Engineer: The surface this binder covers on heme oxygenase is mostly helical, with nonpolar patches among charged side chains, many of them arginines. The binder is a 65-residue miniprotein.

Target: MISEAHRRLRDATRADHDRLEHRVDILRRIAEPQARRRLVEGFYGLHRDAETAMAPWLADLPDLDFAARRRSAVLAGDLAAADGRAPDVEPVELAGRPEALGLMYVLEGSTLGGQVIRREAARTGVTMTGLGFLDPYGAETGPRWRAFLAVVDAWAAGEDDIVSLIAGARRGFALAEARLCGVPAVG

Starting binder: MDIEEIYELFEEQFGMDPKEEVDLSKYDDETLEELENVLRSGKLDLDGVSDKVFEIFFNFFKRFF

Here is the predicted structure of the unmutated complex.
């Protein structure tokens, strides 16, 4: 049964999901080497800077296992494999735990999309070198996602928390759009 | 095969409403049985599923890039 917090989060961000998918155009970009490199550079910067901002709020949260969810280490390997360069640090600021969980909702949700993108890319025969970030959890993606949603339920339950959760997720989509598409977010 | 139960299981596993993206009534019983088994496993192992089950997950999850 979906919680009230998750239902409102999902409903409030539906248009953001649709817009980001269209603009990133990930299957086309990973098929071309220079586009893949720039995509991996953008993903690395996004995750590195978002994870740095989230850590003070999320690192010790029970049942989240924030350390195991960080993708920046996987992306550092992908970046090297793609001969990419780490972008300059662009600090991310978060006002609290519910906002941090909202940002993390965007990043963790991408592991579901990454699973299907990875299999589709492999089916077409493109090289998979430098694409480890797409599928960090493998068969554990479902359990990891459900565990994350349970943490949201436990820690973002009040109306003020849900408002902050939505704000964090919308900010996460804006950051992803800016970092992955190379243009200012269109809000 | 109880399609409504499969929709409920999908929402339980992922917190998402599959009815907006996928019409399960168009799939045969073999595909629906396979989908149900994957969902009940509690794992998301897409390497071993049929093309039709993969199509269901792809249409639903592609927007999460």
């Amino acid at each position: 049964m979906i919680s009230e917090a998750h239902r409102r989060l999902r409903d409030a961000t539906r248009a953001d999901h649709d817009r980001l998918e269209h603009r990133v155009d990930i299957l086309r970009r990973i098929a071309e080497p220079q586009a893949r490199r720039r995509l991996v550079e953008g993903f690395y910067g996004l995750h590195r800077d978002a994870e740095t901002a989230m850590a003070p709020w999320l690192a010790d949260l029970p049942d989240l296992d924030f350390a195991a969810r960080r993708r920046s280490a996987v992306l550092a390997g992908d970046l090297a494999a793609a001969d990419g360069r780490a972008p300059d640090v662009e600090p991310v600021e978060l006002a609290g735990r519910p906002e941090a969980l909202g940002l993390m909702y965007v990043l963790e949700g991408s592991t579901l999309g990454g699973q299907v993108i990875r299999r589709e890319a492999a089916r077409t025969g493109v090289t998979m070198t430098g694409l480890g970030f797409l599928d960090p959890y493998g068969a554990e993606t479902g359990p990891r996602w459900r565990a994350f949603l349970a943490v949201v339920d436990a820690w973002a339950a009040g109306e003020d928390d849900i408002v902050s959760l939505i704000a964090g997720a919308r900010r996460g989509f804006a950051l992803a759009e800016a970092r992955l598409c190379g243009v200012p977010a269109v809000g | 095969m109880d399609i409504e139960e499969i929709y409920e299981l999908f929402e339980e596993q992922f917190g998402m409403d599959p009815k907006e993206e996928v019409d399960l009534s168009k799939y045969d019983d073999e595909t629906l049985e396979e989908l149900e088994n994957v969902l009940r496993s509690g794992k998301l192992d897409l390497d071993g599923v049929s093309d039709k089950v993969f199509e269901i997950f792809f249409n639903f999850f592609k927007r999460f890039f």

Analyst: Every structure and outcome here reflects a computed picture of the interface, not a laboratory measurement.

Engineer: What does Phe58→Ala, in the binder's third helix, do?

Analyst: It is expected to help. The ring lies against target Leu27, Val116 and Glu120, while alanine keeps only Val116. New hydrogen bonds appear elsewhere, and binder Asp51 gains a salt bridge to target Arg123, so losing bulk may let the binder settle better. This becomes the working design.

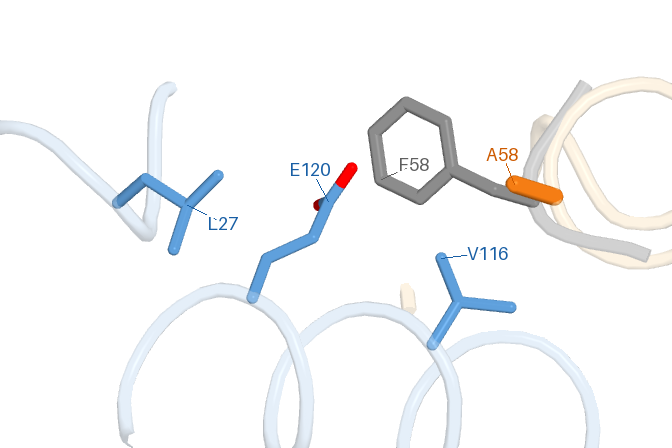
Phe58→Ala, with the old side chain gray, the new one orange, and target Leu27, Val116 and Glu120 blue. The close-ups each come from a single predicted structure, whose polar contacts are dashed; the text follows the consensus of the predictions, so the two can differ.

Engineer: How about Glu12→Leu in the first helix, Leu44→Asn in a loop and Asp51→Gln in the third helix?

Analyst: Computed binding goes down sharply. Neutral glutamine gives up the salt bridges to target Arg119 and Arg123. Asparagine preserves the loop's backbone hydrogen bonds but loses leucine's contact with target Thr141, while position 12 stays peripheral. The lost charge is a plausible cause, though it isn't isolated.

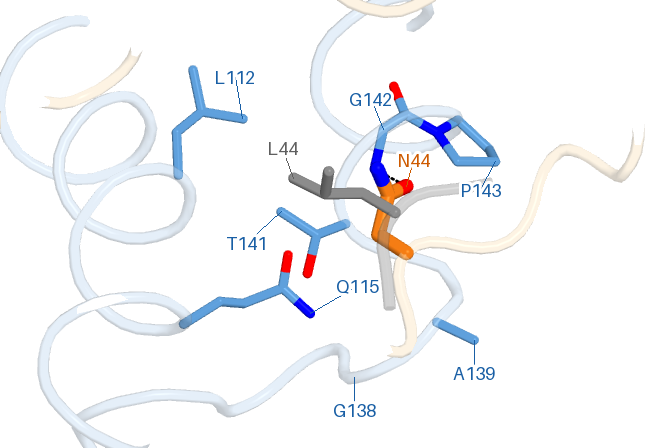
Leu44→Asn near target Gln115, Ala139, Thr141 and Gly142.

Engineer: And Glu11→Lys in the first helix, with Met16→Glu in the following loop?

Analyst: That mutant is a poorer predicted binder. Position 11 only grazes the target either way. Glu16 replaces methionine's contact with target Arg10 by a salt bridge and hydrogen-bonds to target His6, but binder Gly42 and Leu46 each lose a backbone hydrogen bond. Those distant losses may outweigh the local gains.

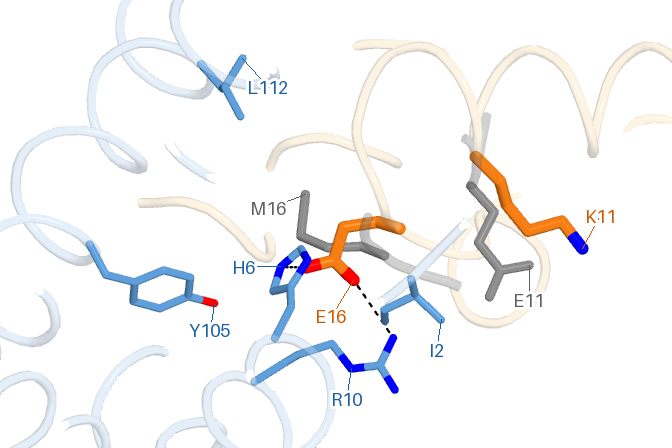
Met16→Glu and Glu11→Lys near target Ile2, His6 and Arg10.

Engineer: What of Leu46→Gln in a loop, Phe54→Asp in the third helix and Phe65→Val at the tail?

Analyst: They are predicted to be very harmful, and the binder can't be placed reliably. The original residues touch nonpolar surface: Leu46 and Phe54 meet target Val116, and Phe65 meets target Ile26 and Phe43. Removing so much hydrophobic contact probably matters, but there are no new contacts to compare.

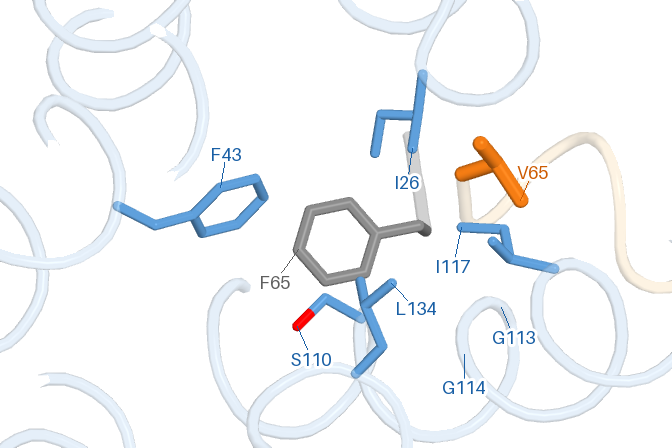
Phe65→Val with target Ile26, Phe43 and Ser110.

Engineer: Suppose we take two loop mutations, Lys43→Leu and Arg63→Asp?

Analyst: The pair comes out ahead in the prediction and joins the working design. Position 43 trades a salt bridge with target Glu140 for nonpolar contact with target Pro143. The backbone hydrogen bond at 63 moves from target Glu21 to His17. Aspartate sits uncomfortably near target Asp18, yet may suit the arginines in this region. Neither mutation can be credited alone.

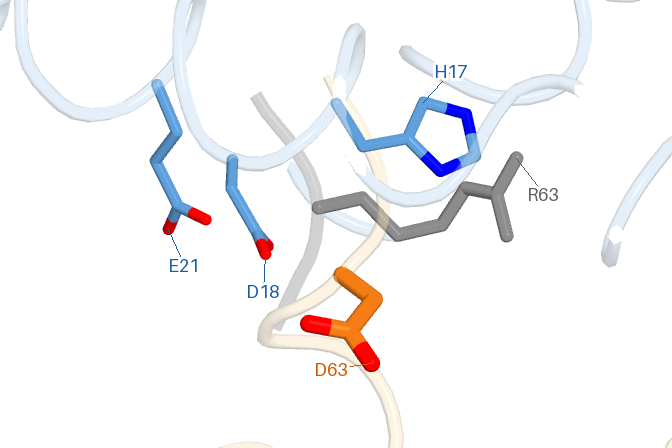
Arg63→Asp near target His17, Asp18 and Glu21, with the old binder overlaid on the new pose.

Engineer: What about Gly42→Ile and Lys62→Gly in loops, plus Asp51→Tyr?

Analyst: They are expected to hurt badly, leaving no trustworthy arrangement of the complex. In the working design, Gly42's backbone bonds to target Arg146, Asp51 pairs with target Arg119 and Arg123, and Lys62 hardly participates. Removing Asp51's charge is again a suspect, as is crowding at the glycine.

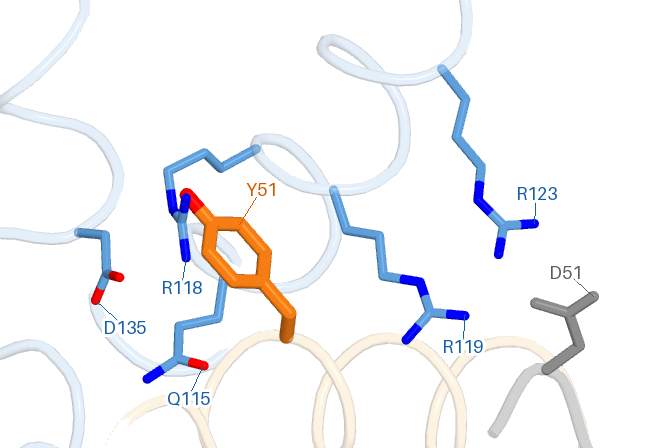
Asp51→Tyr, superimposed on the earlier pose, near target Arg118, Arg119 and Arg123.

Engineer: How do Phe14→Tyr in the first helix and Phe64→Tyr and Phe65→Met in the tail fare?

Analyst: Computed binding goes up, and all three are kept. Tyr14 holds the same contacts with target Leu112 and Trp145. Tyr64 retains the ring's contacts and adds hydrogen bonds to target His6 and Tyr105, suggesting that a hydroxyl suits this partly polar site. Met65 leaves the patch around target Phe43 for Val116, and its backbone bonds to target His17.

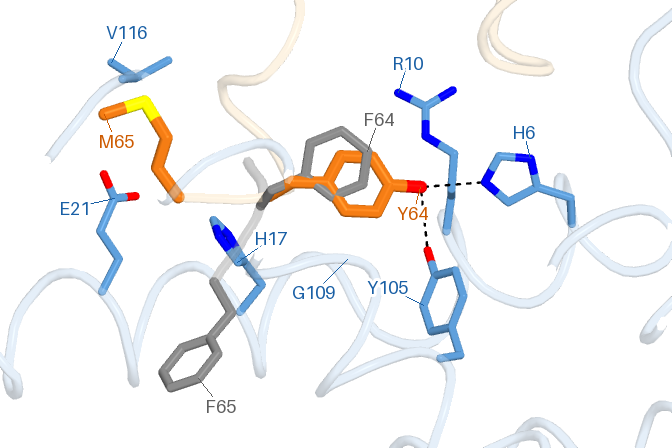
Phe64→Tyr and Phe65→Met among target His6, His17, Tyr105 and Val116.

Engineer: And Tyr64→Ile by itself?

Analyst: It comes out behind in the prediction. Of tyrosine's partners, isoleucine keeps only target Leu112, losing the hydrogen bonds and the contact with target Trp145. The site seems to reward the ring's reach and polar tip beyond simple hydrophobicity.

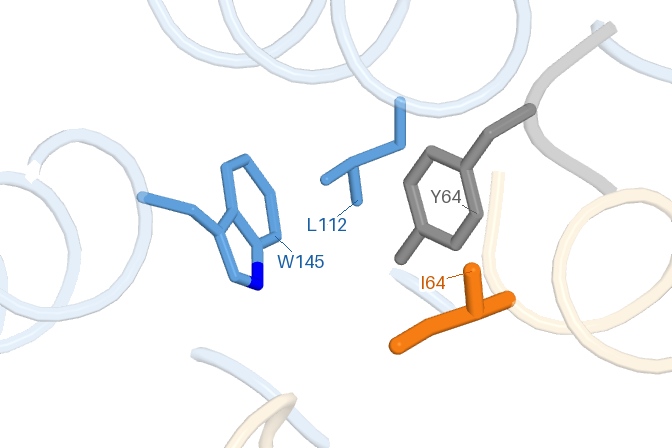
Tyr64→Ile beside target Leu112 and Trp145, with the old binder overlaid on the new pose.

Engineer: What happens with Tyr14→Val, Asp17→Glu in the nearby loop and Phe61→Val in the third helix?

Analyst: This is a far poorer predicted binder. Val14 only brushes target Leu112 and Trp145, where tyrosine nestles, and position 61 shifts from target Leu112 to Val116. Glu17 gains salt bridges to target Arg10 and Arg14, though it nears the like charge of target Asp11. The new ion pairs apparently can't replace two aromatic rings.

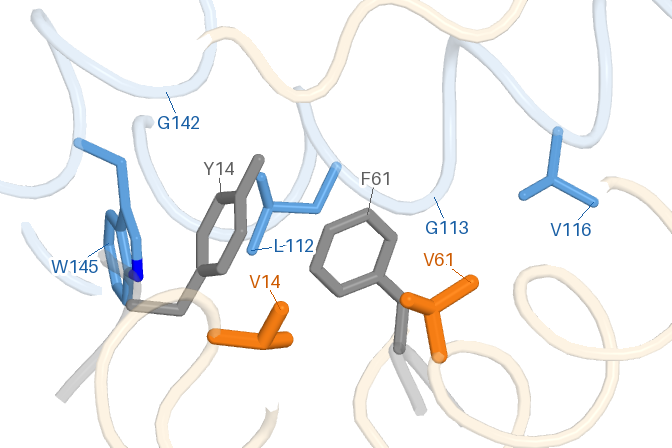
Tyr14→Val and Phe61→Val with target Leu112, Val116 and Trp145.

Engineer: How about Phe10→Met in the first helix, Met16→Phe in the loop and Phe60→Tyr in the third helix?

Analyst: Together they are predicted to be helpful, and they enter the working design. Positions 10 and 60 have no consistent target partner before or after, and Phe16 rests on target His6 and Arg10 just as methionine does. Elsewhere, binder Gln13 gains contact with target Arg146, and binder Met65 with target Gly113. The mutated residues' own contacts don't explain the gain.

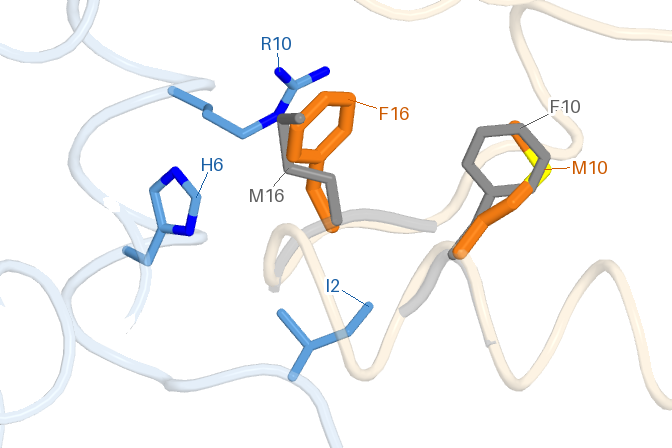
Met16→Phe and Phe10→Met with target Ile2, His6 and Arg10.

Engineer: What does Phe16→Trp do?

Analyst: It is predicted to be harmless, with no clear gain, so phenylalanine stays. The larger ring keeps target Arg10 and exchanges target His6 for Leu112, apparently an even trade.

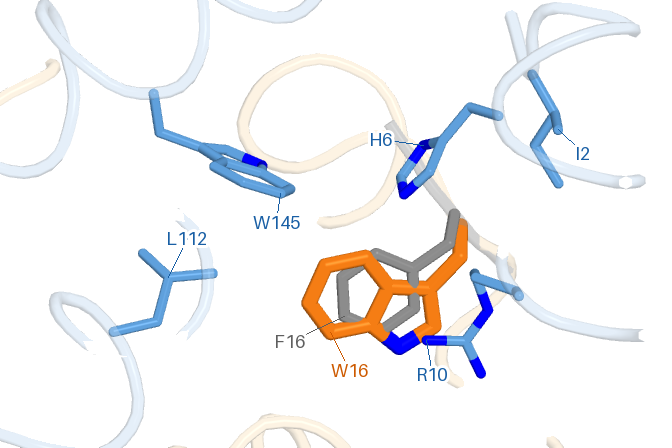
Phe16→Trp near target His6, Arg10 and Leu112.

Engineer: And Leu46→Ile, in the loop before the third helix?

Analyst: That is expected to hurt. Isoleucine still touches target Gln115 and Arg119, but loses the backbone hydrogen bond to Gln115 and the contact with target Val116. Binder Leu44 loses contacts too. Branching next to the backbone may disturb how this loop lies.

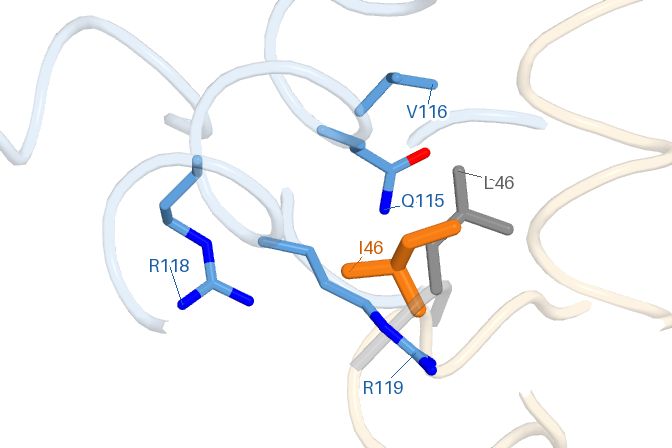
Leu46→Ile beside target Gln115, Val116 and Arg119.

Engineer: What of the loop mutations Asp17→His and Leu46→Glu, with Phe57→Tyr in the third helix?

Analyst: Computed binding drops steeply. Positions 17 and 57 contribute little contact in either form, but Glu46 loses leucine's whole hold on target Gln115, Val116 and Arg119. A charge probably suits that partly nonpolar spot poorly, although the other mutations may share the blame.

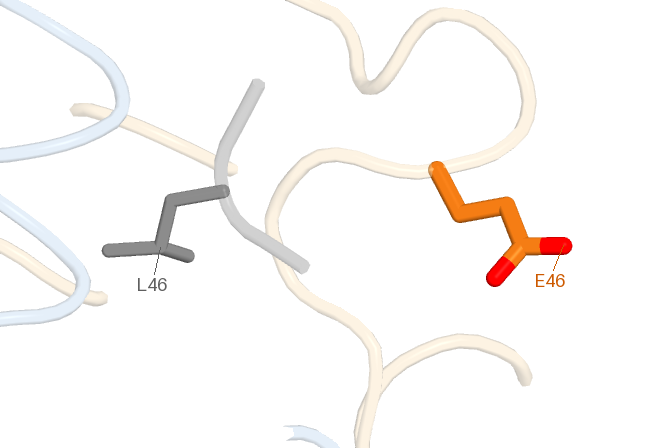
Leu46→Glu, with the old binder overlaid on the new pose.

Engineer: How does Phe16→Ile compare?

Analyst: It comes out about level in the prediction, and the working design is unchanged. Isoleucine stays against target Arg10 but lets go of target His6, while binder Glu21 gains a salt bridge to that arginine. A ring seems optional here.

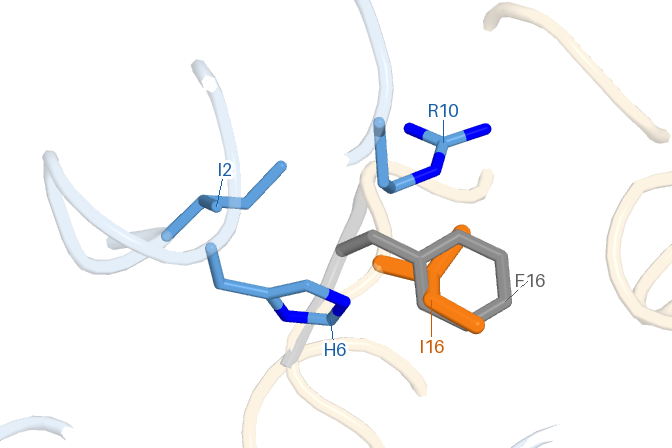
Phe16→Ile near target Ile2, His6 and Arg10.

Engineer: What about Leu44→Val and Asp45→Pro in the loop, with Met65→Val at the tail?

Analyst: This mutant falls far behind in the prediction. Val44 loses leucine's backbone hydrogen bonds to target Gln115 and Ala139, and binder Gly42 and Leu43 lose contacts as well. Position 45 only skims the target either way, while Val65 keeps methionine's partners and adds target Ile117. That points to a distorted loop, whether from valine's branching or proline's rigidity.

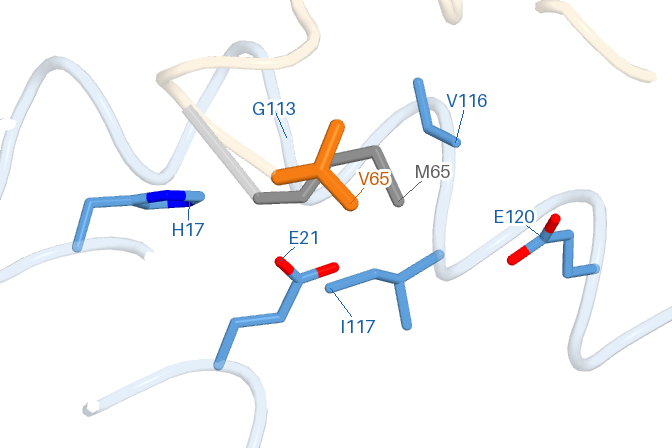
Met65→Val among target His17, Gly113, Val116 and Ile117.

Engineer: Which design is best overall?

Analyst: The one carrying Phe10→Met, Phe14→Tyr, Met16→Phe, Lys43→Leu, Phe58→Ala, Phe60→Tyr, Arg63→Asp, Phe64→Tyr and Phe65→Met. It is a far better predicted binder than the start, with a confidently modelled interface.

Final binder: MDIEEIYELMEEQYGFDPKEEVDLSKYDDETLEELENVLRSGLLDLDGVSDKVFEIFANYFKDYM

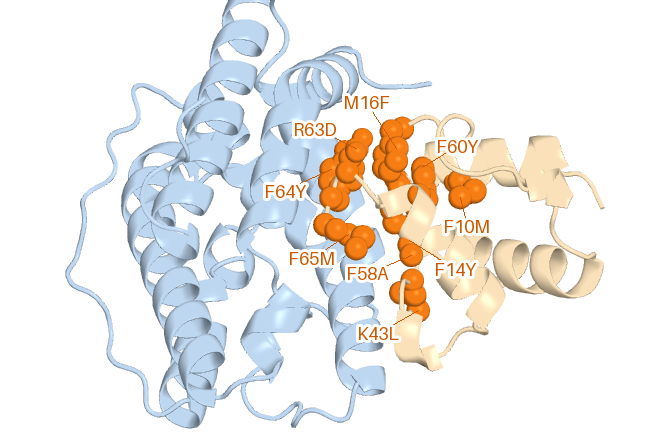
The final complex, with the target pale blue, the binder pale orange and side chains that differ from the start as orange spheres.

Engineer: So what does this target want from a binder?

Analyst: The predictions favor aromatic rings at binder positions 14, 61 and 64 around target Leu112, with the clearest evidence for Tyr64, which also hydrogen-bonds to target His6 and Tyr105. They favor a loop with Gly42, Leu44 and Leu46, whose backbone bonds to target Arg146, Ala139, Gln115 and Arg119. Target Val116 is covered by binder Leu46, Phe54 and Met65, with small alanine preferred to phenylalanine at 58.

Acidic side chains meet the target's arginines: binder Asp47 pairs with target Arg118, binder Asp51 with target Arg119 and Arg123, and, in the final model, binder Asp63 with target Arg10 and Arg14. Binder position 16 accepts several hydrophobic shapes.

The predictions argue against isoleucine at 46 or 64. They also disfavor neutralizing Asp51, putting polar residues at 44, 46 or 54, shrinking the rings at 14 and 61, and stiffening the loop, though those warnings come from mutants with several changes at once.